# A nanobody against an integrase C-terminal domain protein from Atlantic cod

A tryptophan, with its broad ring and hydrogen-bonding NH, marks one side of the site examined here. The rest includes a pair of leucines on a strand, a run of threonines and several arginines in loops. The target is a murine leukemia virus integrase C-terminal domain-containing protein from Gadus morhua, and the sequence used may be just one domain of it.

Target sequence: AESPEPSRRNPTHGFQPGDMIMLKSLNPNVLLPRWQGPIQVLLTTRTAVKLQGKPEWIHASRCRPAPPEEESTNASDGPPLP

Starting nanobody (VHH): QVQLVEYGGGSVQAGGYLRLSCVASGSSIIDYVLGWYRQAPGKERELVASIQPSGTTFYADSVKGRFTISRDNAKNTVYLQMNSLKPEDTAVYYCAAFDDDDPGIEYWGQGTQVTVSS

Backbone model:
Amino acid sequence: AESPEPSRRNPTHGFQPGDMIMLKSLNPNVLLPRWQGPIQVLLTTRTAVKLQGKPEWIHASRCRPAPPEEESTNASDGPPLP
Amino acid sequence: QVQLVEYGGGSVQAGGYLRLSCVASGSSIIDYVLGWYRQAPGKERELVASIQPSGTTFYADSVKGRFTISRDNAKNTVYLQMNSLKPEDTAVYYCAAFDDDDPGIEYWGQGTQVTVSS
């Protein structure tokens, strides 16, 4: 027989602790980028994530996977999606 | 309401080990995200390790390979096995529980002191 099933059922997202994500900014100071990141996921719940450097839980709908960093030198920033 | 109480803290020499326990009462922890945090004097509290209801774990880089978090839902207890302790592991260690459906619902233990001397 397999191990007991995990308790969490029906998560709304697939993020895992350790993942890197981009966070959609909701307070658009006109000079700030629309997306922040990459930021590491520390904890998840069924609907939300807790991110490094952010004190509040963030709903997963505000998060997208961060682009993979190139092994060469790509750094940084850019908008994660069009 | 969940109440959390930590046990197992103490003093140990560098290279030693300790096992912390966090016993919950009031409700089952089966659906909770559980974590161990620590706070050294003059520093901000930091996540050390966490375990999801699924059993998925996360470790801070500073403790990977040395610390192991586990949970025993039948005993309503979460553990932190701390091996190869270093003086920089000296801190107050806190157990925390976060509701998987409403993460704004969170509970904290009182903390237990861990002191690692060289």

All structures and effects here come from comparing computed interfaces, and none is measured. Numbering runs sequentially along each chain and follows no antibody scheme. Every mutation is in the nanobody, and each mutant is compared with the baseline, the best design up to that point.

In the starting model, the nanobody's V33, L47, S50 and F98 gather around target L43. In CDR2, Q52 hydrogen bonds to target T44, and F58 lies across target P17, G18, Q40 and L42. In CDR3, D100 and D101 pair with target R8 and R46 respectively, while F98 and P103 meet the tryptophan, target W57.

## The CDR loops facing target R8, L43 and R46

D31L, in CDR1, performs about as well as the baseline in silico. The aspartate has no consistent contact with the target, whereas the leucine rests against target P6, S7 and R8. This stretch near the N terminus is probably flexible and exposed, which may be why touching it earns nothing here. D31 stays.

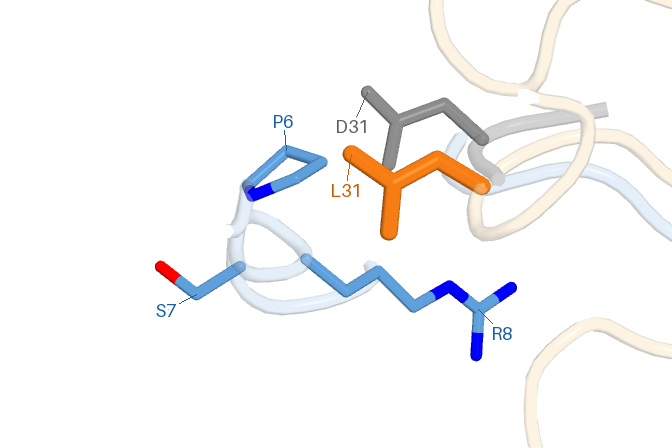
D31L beside target P6, S7 and R8, with the old side chain in gray, the new one in orange and target residues in blue. Dashes in these pictures mark polar contacts in a single prediction; the text follows the consensus of the predictions, so the two can differ.

With D101Q, in CDR3, the modelled interface is essentially unchanged. The salt bridge to target R46 becomes a hydrogen bond from the neutral amide. Exposed ion pairs compete with water and often contribute little, which would explain why the charge is dispensable. The baseline keeps D101.

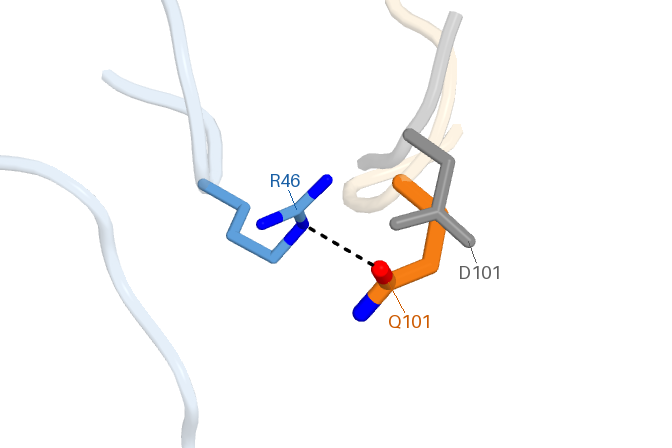
D101Q with target R46.

The CDR1 mutant V33T underperforms in silico. Valine sits against target L43, and with threonine the complex has no reliable predicted arrangement. The two side chains are nearly the same shape, but threonine swaps a methyl for a hydroxyl. The likely cost is a polar group pressed against a leucine that cannot hydrogen bond to it. V33 is retained.

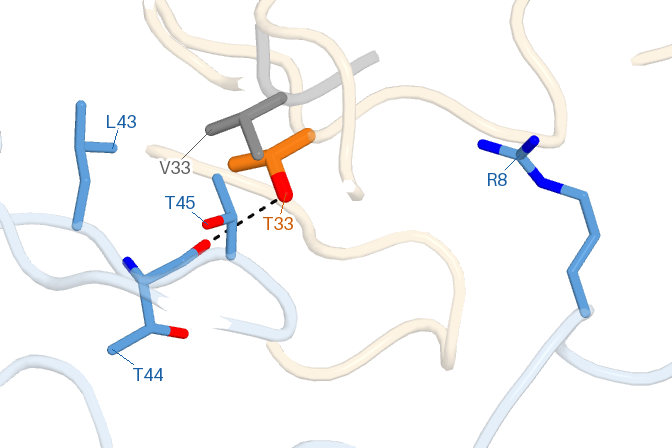
V33T among target R8, L43, T44 and T45.

P53I, in CDR2, improves the modelled interface. The proline only grazes target P6 and R8, while the isoleucine makes a proper nonpolar contact with P6. Its longer reach may account for the gain, although removing a proline also frees the loop backbone, and the two effects cannot be separated here. This mutant becomes the baseline.

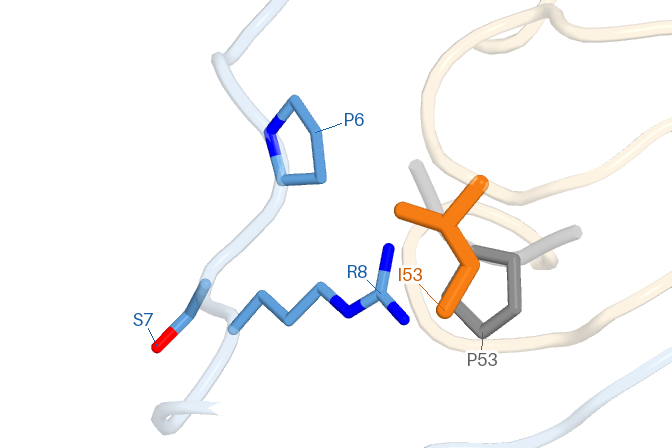
P53I near target P6, S7 and R8.

Next door, S54K makes no appreciable difference in silico. Neither serine nor lysine holds a lasting contact with the target. The position presumably faces solvent, where even a positive charge is tolerated despite the target's arginines. The mutation is not carried forward.

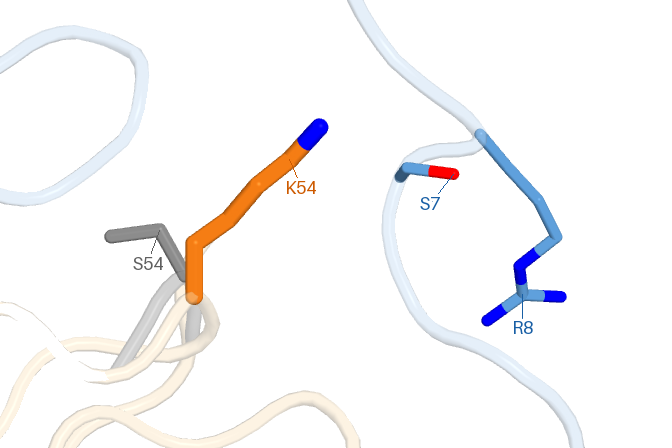
S54K with target S7 and R8.

With D100S, in CDR3, the modelled interface deteriorates. In this baseline the aspartate lies against target T45 and R46, and both its side chain and its main chain hydrogen bond to the R46 backbone. Serine keeps only the main-chain bond, and the nanobody's I30 also loses contact with target P6. The shorter side chain seems unable to fill the same space, so D100 remains.

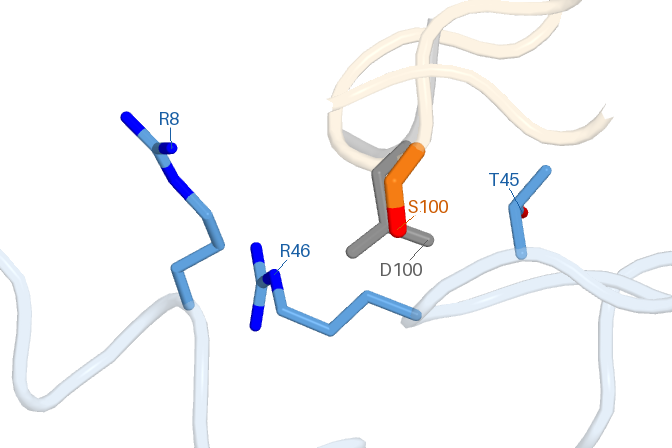
D100S with target R8, T45 and R46.

## The surface from target Q16 to R46

The CDR2 mutant Q52N outperforms the baseline in silico. Glutamine rests on target P17 and hydrogen bonds to both the side chain and backbone of target T44. Asparagine, one methylene shorter, bonds to target Q16 and T44 instead. The nanobody's T56 gains a hydrogen bond to Q16 and a contact with P17, while its I30 and I53 let go of target P6.

The shorter amide appears to let CDR2 settle against the Q16–P17 loop, and this seems to be worth more than the contacts at P6. The baseline now carries P53I and Q52N.

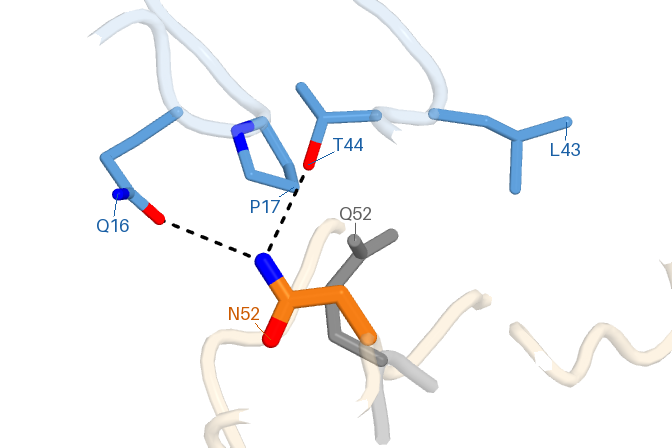
Q52N among target Q16, P17, L43 and T44.

F58N, also in CDR2, underperforms by a wide margin in silico. The phenylalanine ring covers target P17, G18, Q40 and L42, and with asparagine the prediction finds no convincing way to dock. A proline ring next to a glycine offers a shallow surface well suited to an aromatic face, and a small polar amide probably leaves it uncovered. F58 is kept.

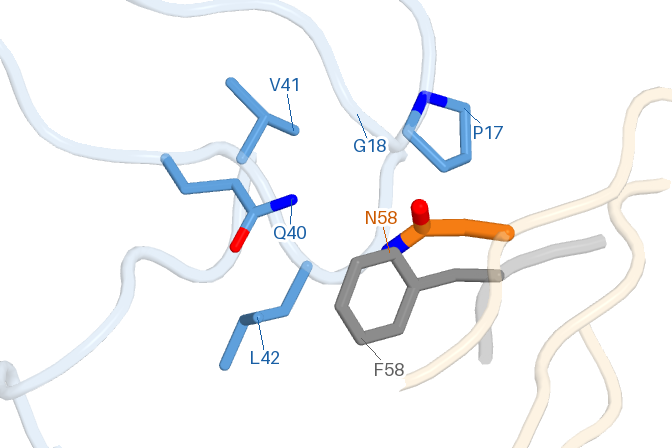
F58N with target P17, G18, Q40, V41 and L42.

D99T, in CDR3, makes the modelled interface deteriorate sharply. The aspartate only brushes target T45, yet the threonine mutant has no dependable docked structure. The contacts do not explain this. One possibility is that D99 shapes the loop that presents its neighbours F98 and D100 to the target. The baseline is unchanged.

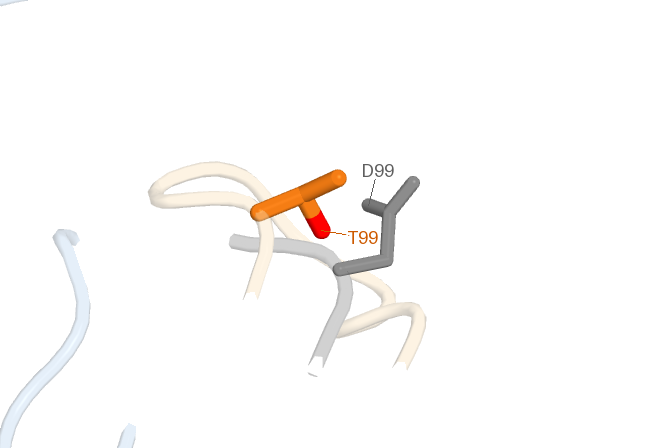
D99T, with no target residue close enough to be drawn.

D101Q, now on the baseline with I53 and N52, comes out level in silico. The salt bridge to target R46 gives way to glancing contacts with target R9, R46 and T47. This time the glutamine does not even hold a hydrogen bond, which strengthens the inference that the ion pair contributes little. D101 stays in place.

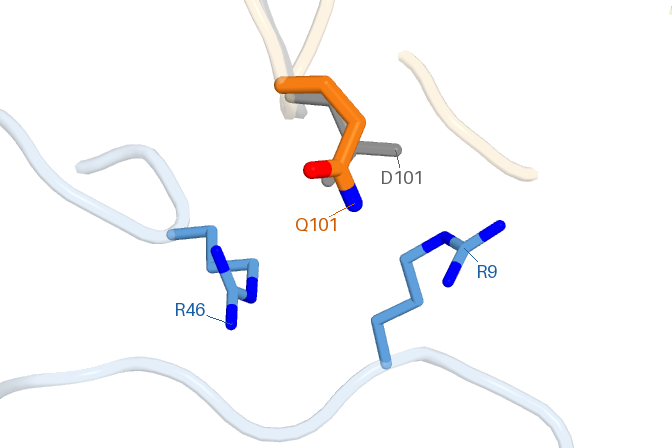
D101Q with target R9 and R46.

With F58I, the modelled interface deteriorates severely. The ring's contacts with target P17, G18, Q40 and L42 give way to a complex that cannot be placed with confidence. Isoleucine is hydrophobic, but it is branched and has no flat face. Read alongside F58N, this suggests that the patch needs the breadth and shape of a ring as well as nonpolar character. The phenylalanine remains.

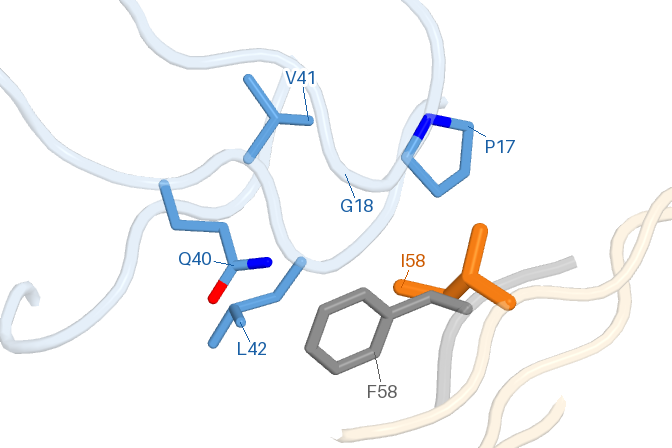
F58I with target P17, G18, Q40, V41 and L42.

I53W falls far below the baseline in silico. By this stage the isoleucine leans on target R8, and with tryptophan no credible binding geometry emerges. Tryptophan often stacks well on arginine, but its rigid bulk may not fit between CDR2 and this target loop. With isoleucine ahead of both proline and tryptophan, a medium-sized aliphatic group looks the best fit of those tried. I53 is retained.

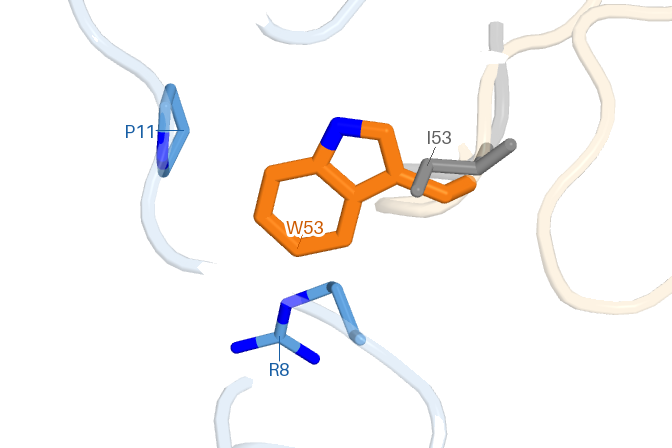
I53W near target R8 and P11.

## CDR3 and CDR2 along target L42–R46 and W57

D100S, made on the N52 baseline, underperforms heavily in silico. Here the serine preserves the hydrogen bonds to the backbone of target R46, but it loses the aspartate's close fit against target T45 and R46. That loss is common to both D100S mutants, so hydrogen bonding alone seems insufficient. The carboxylate's charge may also matter in this arginine-rich region. D100 is kept.

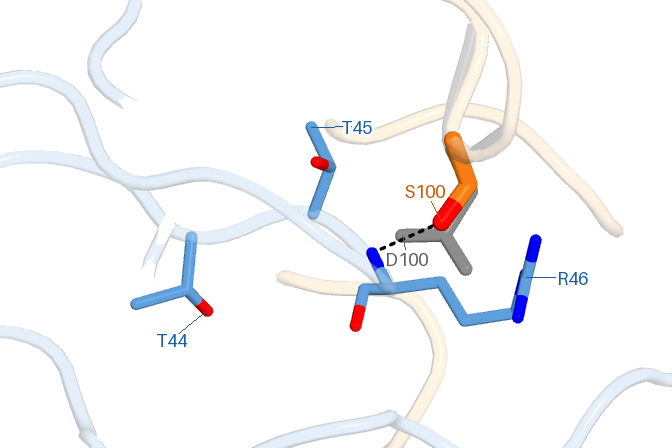
D100S with target T44, T45 and R46.

N52Y causes a large deterioration of the modelled interface. Asparagine links target Q16 and T44 through hydrogen bonds, whereas tyrosine leaves the nanobody without a well-defined position on the target. Since asparagine also does better than glutamine, the space probably suits a short polar group and is too tight for an aromatic ring. N52 stays.

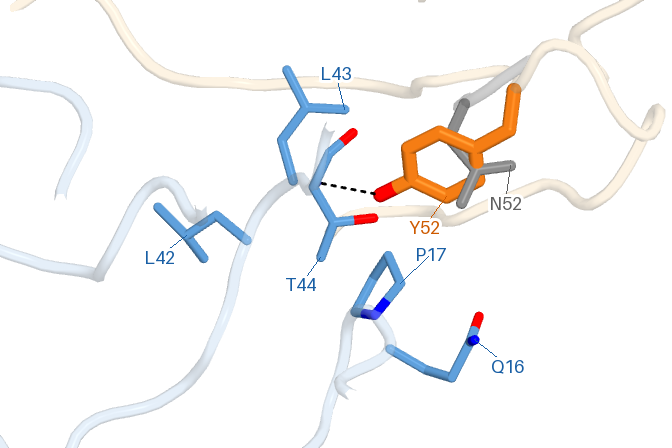
N52Y among target Q16, P17, L42, L43 and T44.

The CDR3 mutant P103S underperforms in silico. Proline nestles against target T45 and W57, with a hydrogen bond from its backbone to W57. Serine keeps the W57 interactions and trades the snug T45 contact for a hydrogen bond, and the nanobody's E106 gains a bond to W57.

Farther away, however, the nanobody's V33 loses contact with target T45, and N52 and T56 lose their hydrogen bonds to target T44 and Q16 respectively. The rigid proline may therefore help set the angle of the whole nanobody. It remains in the baseline.

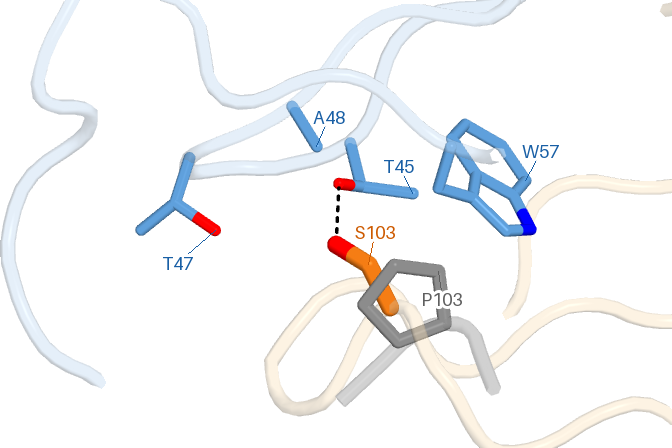
P103S with target T45, T47, A48 and W57.

S50R, in CDR2, underperforms drastically in silico. Serine tucks against target L43 and hydrogen bonds to the backbone of target L42, while the arginine mutant yields no trustworthy complex. A long, charged side chain probably has no room where the two proteins approach this closely. The mutation is discarded.

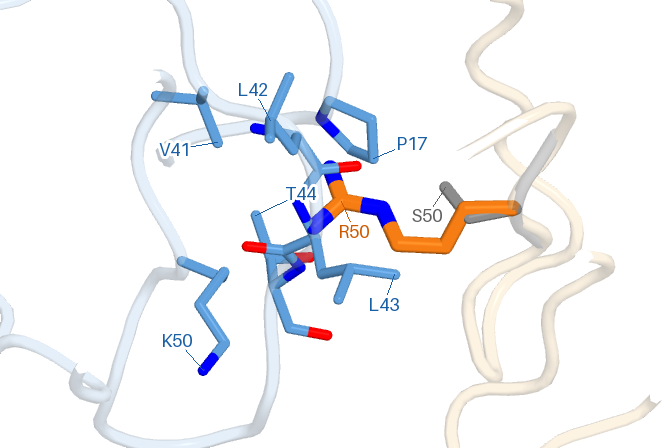
S50R laid onto the earlier design's pose, with target P17, V41, L42, L43, T44 and K50.

With D100T, the modelled interface deteriorates markedly. Aspartate fits against target T45 and R46 and bonds to the R46 backbone, but with threonine the docking becomes uncertain altogether. Threonine lacks the carboxylate, as serine does, and it adds a branch next to the main chain that may crowd the backbone pairing. Neither hydroxyl side chain substitutes for D100, which stays.

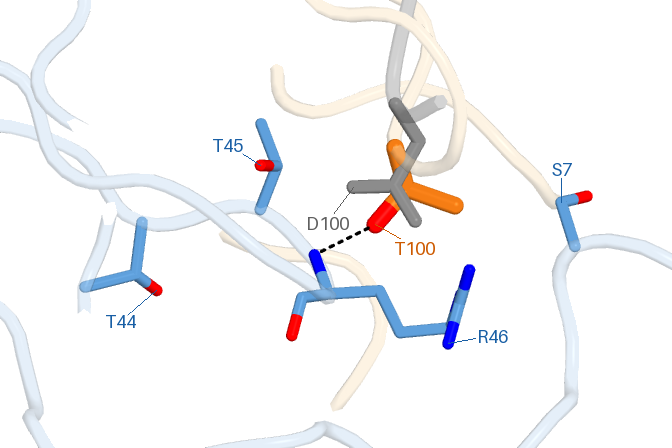
D100T with target S7, T44, T45 and R46.

## The target's Q16–P17 and P6–R9 loops

T56N, in CDR2, outperforms the baseline in silico. Threonine touches target Q16 and P17 and hydrogen bonds to Q16. Asparagine keeps the contact with both but drops the hydrogen bond, and across the interface the nanobody's D101 gains a salt bridge to target R9. The local contacts do not explain the improvement. A small shift in how the nanobody sits could be responsible, though the D101Q mutants argue for caution in crediting the new ion pair. T56N joins the baseline.

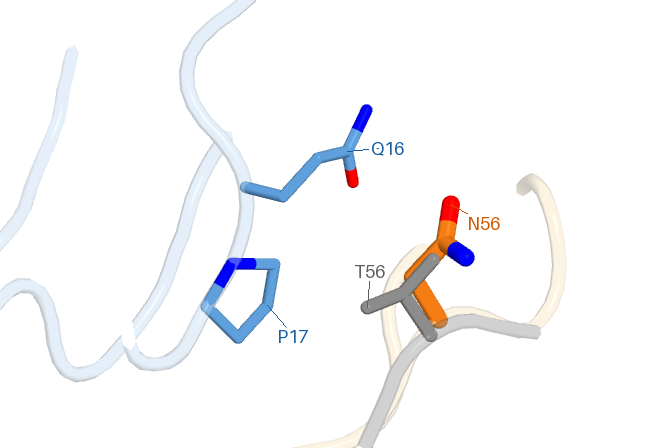
T56N beside target Q16 and P17.

D31N leaves the modelled interface about where it is. In this baseline the CDR1 aspartate forms a salt bridge with target R8, while asparagine only skims target P6 and R8. As at nanobody position 101, an apparently exposed charge pair can be removed at little predicted cost. D31 is retained.

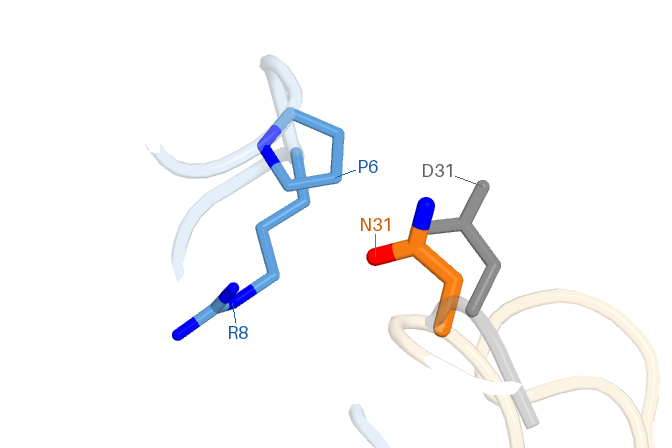
D31N with target P6 and R8.

## The whole interface

The best design overall carries Q52N, P53I and T56N, all in CDR2. It greatly outperforms the starting nanobody in silico, although its interface is predicted with only moderate confidence.

Final nanobody: QVQLVEYGGGSVQAGGYLRLSCVASGSSIIDYVLGWYRQAPGKERELVASINISGNTFYADSVKGRFTISRDNAKNTVYLQMNSLKPEDTAVYYCAAFDDDDPGIEYWGQGTQVTVSS

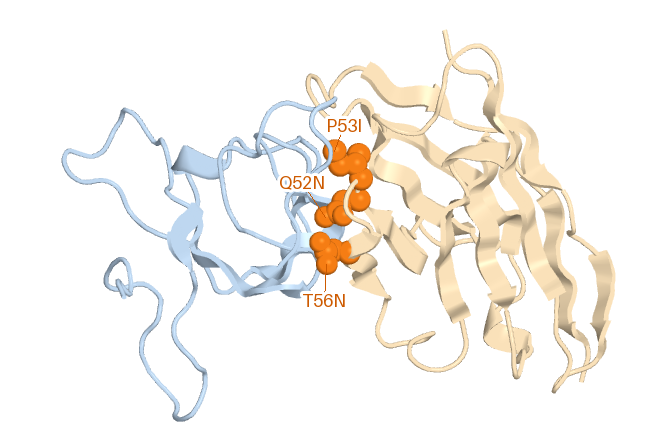
The final complex, with the target in pale blue, the nanobody in pale orange and the side chains that differ from the start as orange spheres.

The predictions favor a binder that fits closely along target L42 to R46. Target L43 wants nonpolar company, with valine preferred to threonine at nanobody position 33, and a small serine at 50 reaching the L42 backbone. The nanobody's L47 and F98 complete this cluster but are untested. The target patch of P17, G18, Q40 and L42 calls for the flat ring of nanobody F58.

In the rest of CDR2, the models prefer a short amide at 52 between target Q16 and T44, a medium aliphatic side chain at 53 beside target R8, and asparagine at 56 against target Q16 and P17. In CDR3, they favor aspartate at 100 against target T45 and R46, proline at 103 against target T45 and W57, and keeping aspartate at 99, perhaps for loop shape.

The changes to avoid are bulky side chains at nanobody positions 50, 52 and 53, loss of the ring at 58, and the hydroxyl substitutions tried at 33, 99, 100 and 103. Positions 31, 54 and 101 tolerate the mutations made there. On this arginine-rich target, the predictions reward close fit more consistently than exposed salt bridges.